# Reshaping a minibinder against corrinoid adenosyltransferase

Our target is corrinoid adenosyltransferase, an enzyme that helps convert vitamin B12 into its coenzyme form. The site we are looking at spans helices and neighbouring loops, and it mixes aromatic rings, glycines and acidic side chains.

Here is the target sequence: MGNRLSKIYTRTGDGGTTGLGDGSRVGKDSVRVTSYGTVDEANSTIGLVLASDVPDDVRDLLTAVQHQLFDLGGELCIPGHAAITDDDVTRLEQQLDRFNADLPVLREFILPGGGEAAARCHIARTVVRRAERETVALSRVETVRPEAVRYLNRLSDLLFVLARVLARASGHGEVLWNHERRKG

And here is the helical minibinder we start from: GRIRRLLRRLRRALSAEHGGDDEEARRLAFELIRAYPSRRARLFFARIGYALARERITLEEALEEVREFERQ

All the structures and binding effects you will meet are computed, not measured. Each mutant is made from the best design so far, which I call the incumbent, and is compared with it.

## 1. A16P

We begin with A16P, which is predicted to behave as a badly compromised binder. The binder's A16 sits in a loop and rests against target L5. With proline there, the binder has no reliable placement on the target. Proline restricts the backbone and may distort the loop, but that is an inference. We keep the starting design.

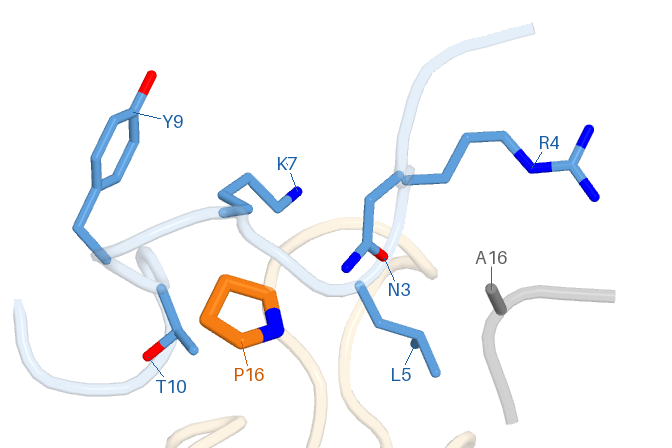
A16P laid onto the earlier design's pose near target R4, L5 and K7, with the old side chain gray, the new one orange and target residues blue. Only one of the repeated predictions is pictured each time, with dashes for its possible hydrogen bonds; the text counts only contacts that most of the models share.

## 2. A16V+F30L+E60F

The A16V+F30L+E60F mutant loses a great deal of predicted affinity. In the incumbent, loop residue A16 and E60 of helix 4 both touch target L5, while F30 of helix 2 lies against target G21 and I78. The replacements are all hydrophobic, yet no convincing complex emerges. We cannot tell which substitution is responsible, and none is kept.

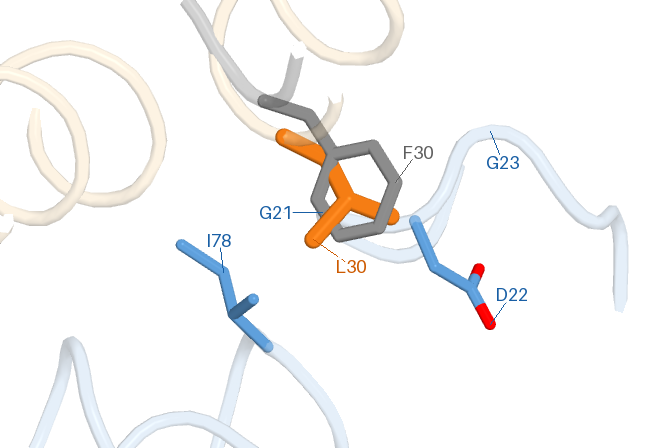
F30L beside target G21, D22, G23 and I78.

## 3. L43Y

L43Y is expected to impair binding severely. The leucine, on binder helix 3, leans on target A83. Tyrosine brings a larger, rigid ring and a hydroxyl, and the mutant's position becomes uncertain. Perhaps there is too little room beside this target loop. Leucine stays.

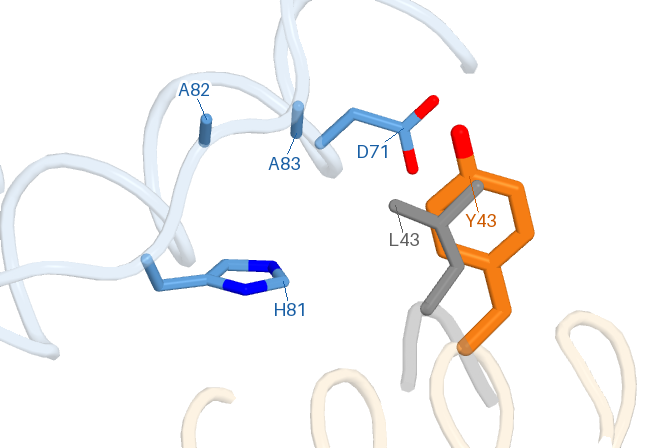
L43Y with target D71, H81, A82 and A83.

## 4. A51G+A53K

For A51G+A53K, the affinity prediction is an improvement over the incumbent. Both positions lie on binder helix 3. Residue 51 only grazes target F70, whether as alanine or glycine. A53 has no lasting contact, but the longer lysine hydrogen-bonds to target T18 and the backbone of G19, and lies against Y36 and C77. The binder's R56 also picks up contact with target F70.

Lysine's hydrocarbon stem and polar tip plausibly suit this mixed surface, although we cannot separate its effect from the glycine's. We carry both forward.

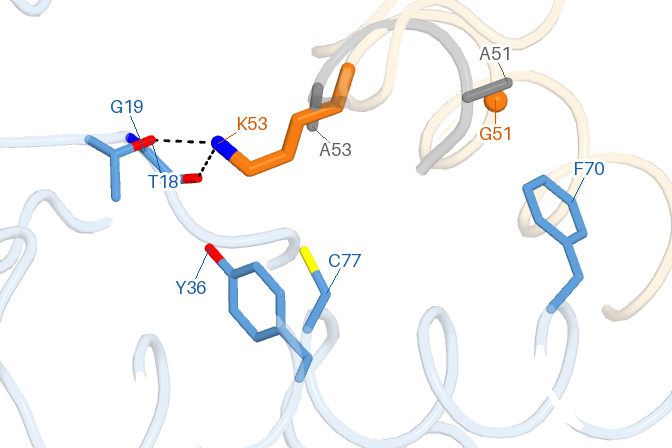
A51G+A53K among target T18, G19, Y36, F70 and C77.

## 5. I33V

Mutant I33V is modelled as an improved binder. On binder helix 2, isoleucine touches target I78. Valine, one carbon smaller, keeps that contact and also meets target H81, while the neighbouring binder residue R34 gains contact with target D22. Trimming the side chain may let the helix settle more snugly. This mutant becomes the incumbent.

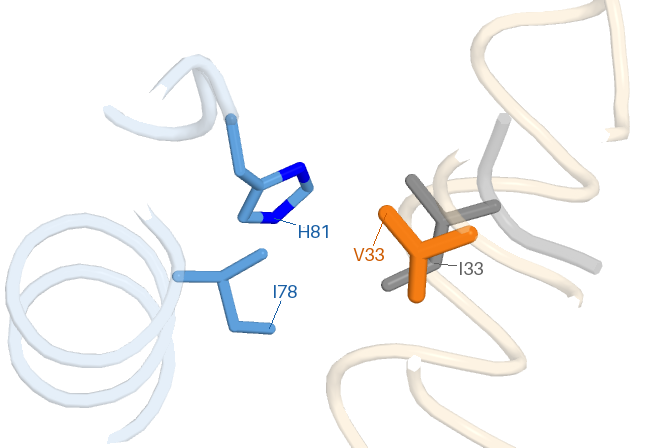
I33V next to target I78 and H81.

## 6. Y50I

The Y50I mutant suffers a large loss of computed affinity. Consider where this tyrosine sits: it reaches from binder helix 3 to target Y36, F70, G73, G74 and C77. Glycines leave a helix surface open, which suits a broad, flat ring. The shorter, branched isoleucine probably cannot fill that space, and it gives no dependable binding arrangement. We retain tyrosine.

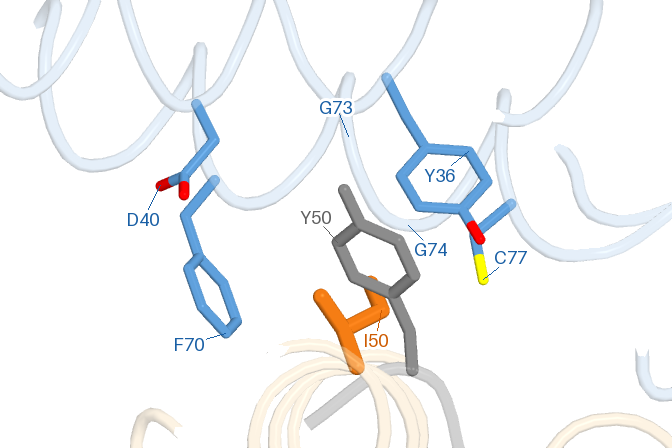
Y50I amid target Y36, F70, G73, G74 and C77.

## 7. F30R+R42F+R56I

F30R+R42F+R56I is predicted to weaken binding sharply. In the incumbent, F30 touches target G21 and I78, R42 on helix 3 just brushes target H81, and loop residue R56 forms a salt bridge with target D40 while resting on F70. The mutant cannot be placed with confidence. Putting a charge near I78 or taking away D40's partner could each be costly, but the substitutions are not tested separately. The incumbent stands.

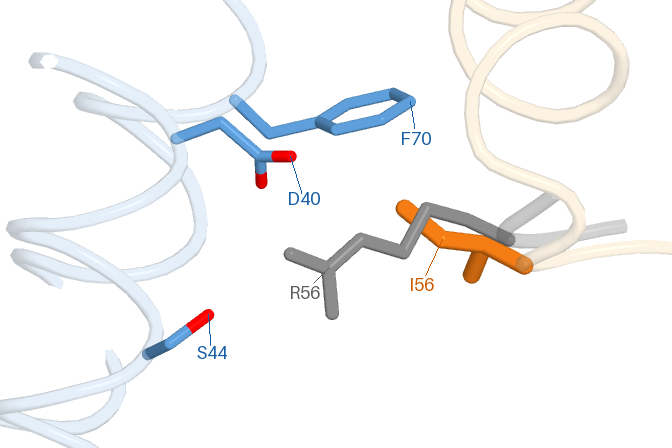
R56I laid onto the earlier design's pose, with target D40, S44 and F70.

## 8. G49T

With G49T, predicted affinity shows no real departure from the incumbent. The glycine, on binder helix 3, has no regular partner, whereas threonine reaches target I78. Meanwhile, binder F30 loses its contact with target G21, and binder R34 loses both its hydrogen bond to the G21 backbone and its contact with target D22. The gain and the losses may simply cancel. Glycine remains.

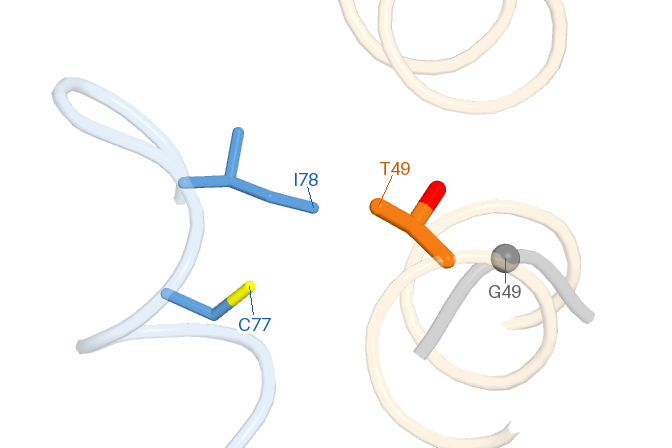
G49T beside target C77 and I78.

## 9. P37K

Mutant P37K is computed to bind about as well as the incumbent. Neither proline nor lysine makes a persistent target contact from this binder loop, which fits the tolerance for such a different side chain. We do not carry it forward.

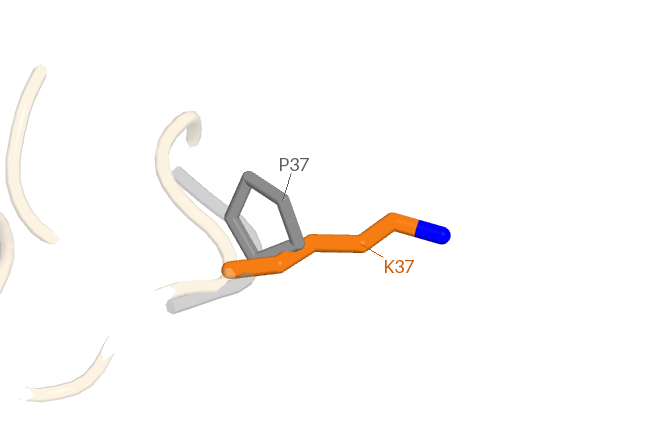
P37K, with no target residue close enough to be drawn.

## 10. R47Y+R54N

The R47Y+R54N mutant loses much of its predicted affinity. Both arginines project from binder helix 3. R47 lies against target F70 and forms a salt bridge with D71, while R54 touches target D40 and pairs with its charge. The neutral replacements can form neither salt bridge, and no trustworthy complex results. We cannot divide the blame from this mutant alone, and we discard it.

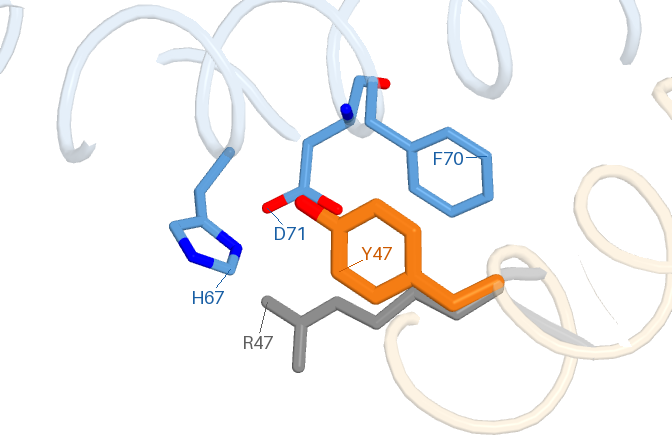
R47Y laid onto the earlier design's pose, with target H67, F70 and D71.

## 11. L43W

L43W is expected to damage binding heavily. Like leucine, tryptophan touches target A83, and it adds a hydrogen bond to the backbone of target A82. However, binder R39 loses its hydrogen bond to the A83 backbone. Taken with L43Y, this suggests that a bulky aromatic group disturbs the fit along this loop, even when it makes a new bond. We stay with leucine.

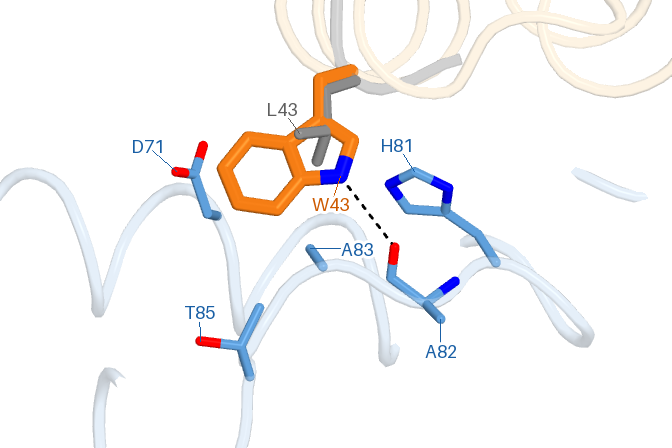
L43W near target H81, A82, A83 and T85.

## 12. A46D

For A46D, the computed affinity shows a steep decline from the incumbent. This alanine, on binder helix 3, tucks against target H81. Aspartate adds bulk and a negative charge in the neighbourhood of target D71 and E75, so crowding or repulsion may be at work, though we have no secure placement to inspect. Alanine is retained.

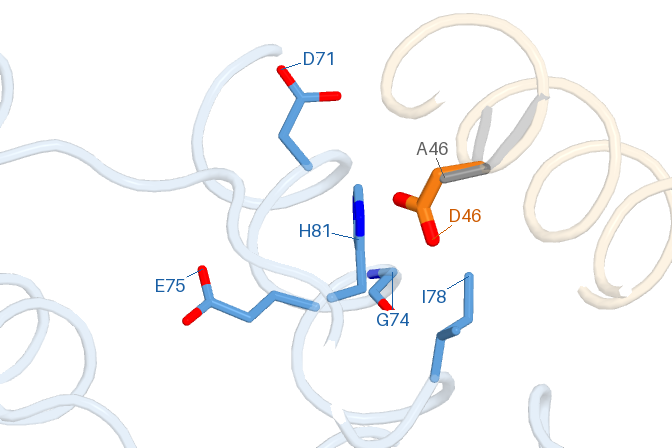
A46D laid onto the earlier design's pose, with target D71, G74, E75, I78 and H81.

## 13. R54M

Mutant R54M is predicted to behave as a better binder. Arginine at this helix 3 position forms a salt bridge with target D40. Methionine gives that up, but still touches D40 and also lies against target Y36. A flexible, nonpolar chain beside an aromatic ring may be worth more here than the charge pair. So losing this charge is unlikely, by itself, to explain R47Y+R54N. M54 joins the incumbent.

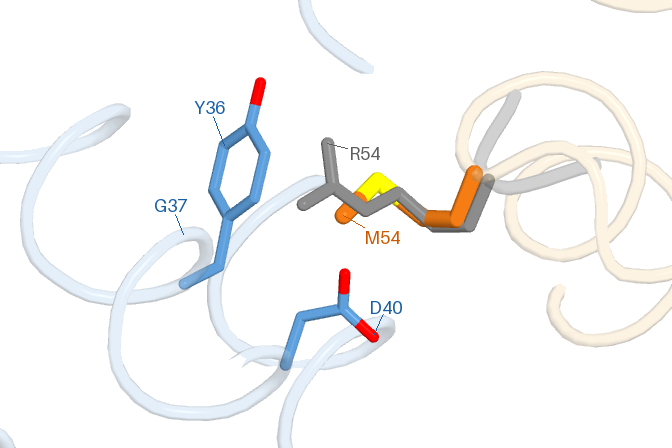
R54M with target Y36, G37 and D40.

## 14. R56H

The R56H mutant roughly keeps its predicted affinity. From its binder loop, arginine makes a salt bridge with target D40, a hydrogen bond to S44 and a contact with F70. Histidine loses S44, but hydrogen-bonds to D40 and still rests on F70, apparently an adequate exchange. With no clear gain, the incumbent is unchanged.

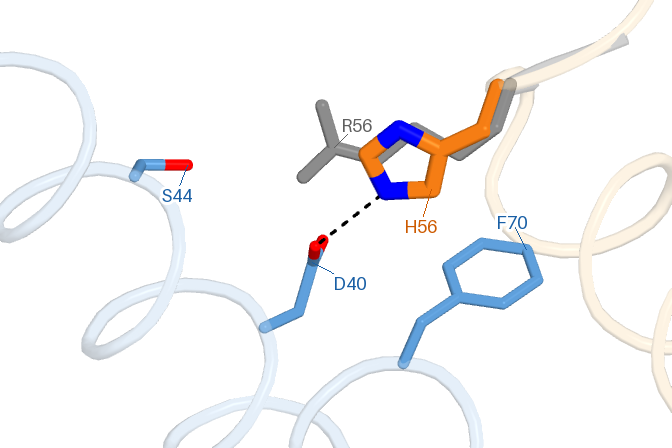
R56H beside target D40, S44 and F70.

## 15. A46N

A46N is predicted to impair binding greatly. Asparagine preserves alanine's contact with target H81, touches target G74 and hydrogen-bonds to its backbone. Elsewhere, binder F30 trades target L20 for C77. These contacts do not explain so large a drop. Since neutral asparagine and charged aspartate both fare poorly, size or the cost of burying a polar group seems a likelier cause than charge alone. We keep alanine.

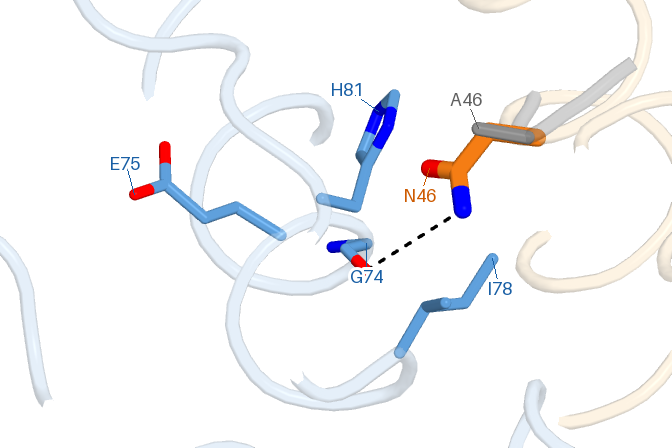
A46N among target G74, E75, I78 and H81.

## 16. D21S+F30V+R56H

For D21S+F30V+R56H, modelled affinity improves on the incumbent. Binder loop position 21 has no stable target contact before or after. On helix 2, valine keeps phenylalanine's contact with target I78 but lets go of L20 and G21. H56 again hydrogen-bonds to target D40 and touches F70, without arginine's salt bridge or its bond to S44.

Other binder residues adjust: R34 moves its hydrogen bond from the backbone of target G21 to that of P79, and K53 releases target T18 and C77. R56H alone made little difference, which points to the other substitutions or to the combination, but the contacts do not settle the matter. All three are adopted.

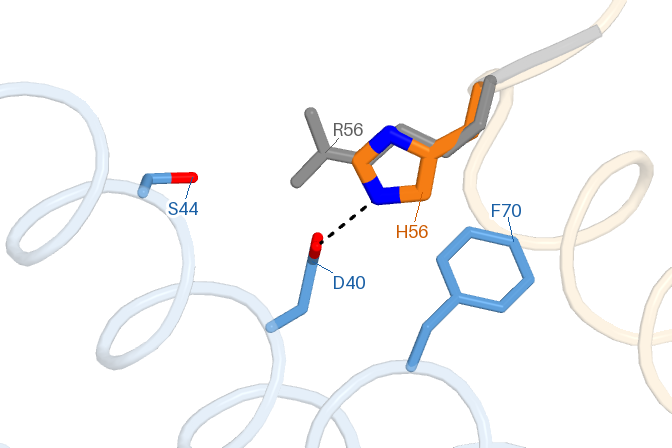
R56H with target D40, S44 and F70.

## What this target wants from a binder

That last mutant is our best design overall, predicted to bind far better than the start. It carries D21S+F30V+I33V+A51G+A53K+R54M+R56H, and its interface is modelled with confidence.

Here is its sequence: GRIRRLLRRLRRALSAEHGGSDEEARRLAVELVRAYPSRRARLFFARIGYGLKMEHITLEEALEEVREFERQ

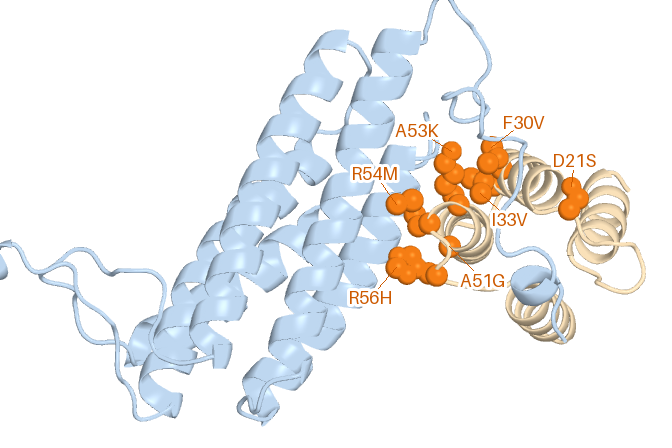
The whole final complex, with the target pale blue, the binder pale orange and side chains that differ from the start as orange spheres.

The predictions favor an interface built around binder helix 3. At its centre is the aromatic Y50, lying over target G73 and G74 among Y36, F70 and C77. Along the adjacent target loop, they favor a small A46 against H81 and an aliphatic L43 against A83, whose backbone also accepts a hydrogen bond from binder R39. Binder R47 keeps its salt bridge with target D71, although we never see it changed alone.

Near target Y36, the predictions prefer methionine to arginine at binder position 54, and favor K53 together with G51. At binder position 56, either arginine or histidine can serve as a polar partner for target D40 while touching F70. On binder helix 2, compact valines face target I78 and H81, with more direct support for V33 than for V30.

As for what to avoid in the binder, the predictions argue against large aromatics at 43, aspartate or asparagine at 46, isoleucine in place of the ring at 50, and proline at 16. Above all, they favor side chains that fit their surroundings, since an added hydrogen bond can accompany a much poorer design.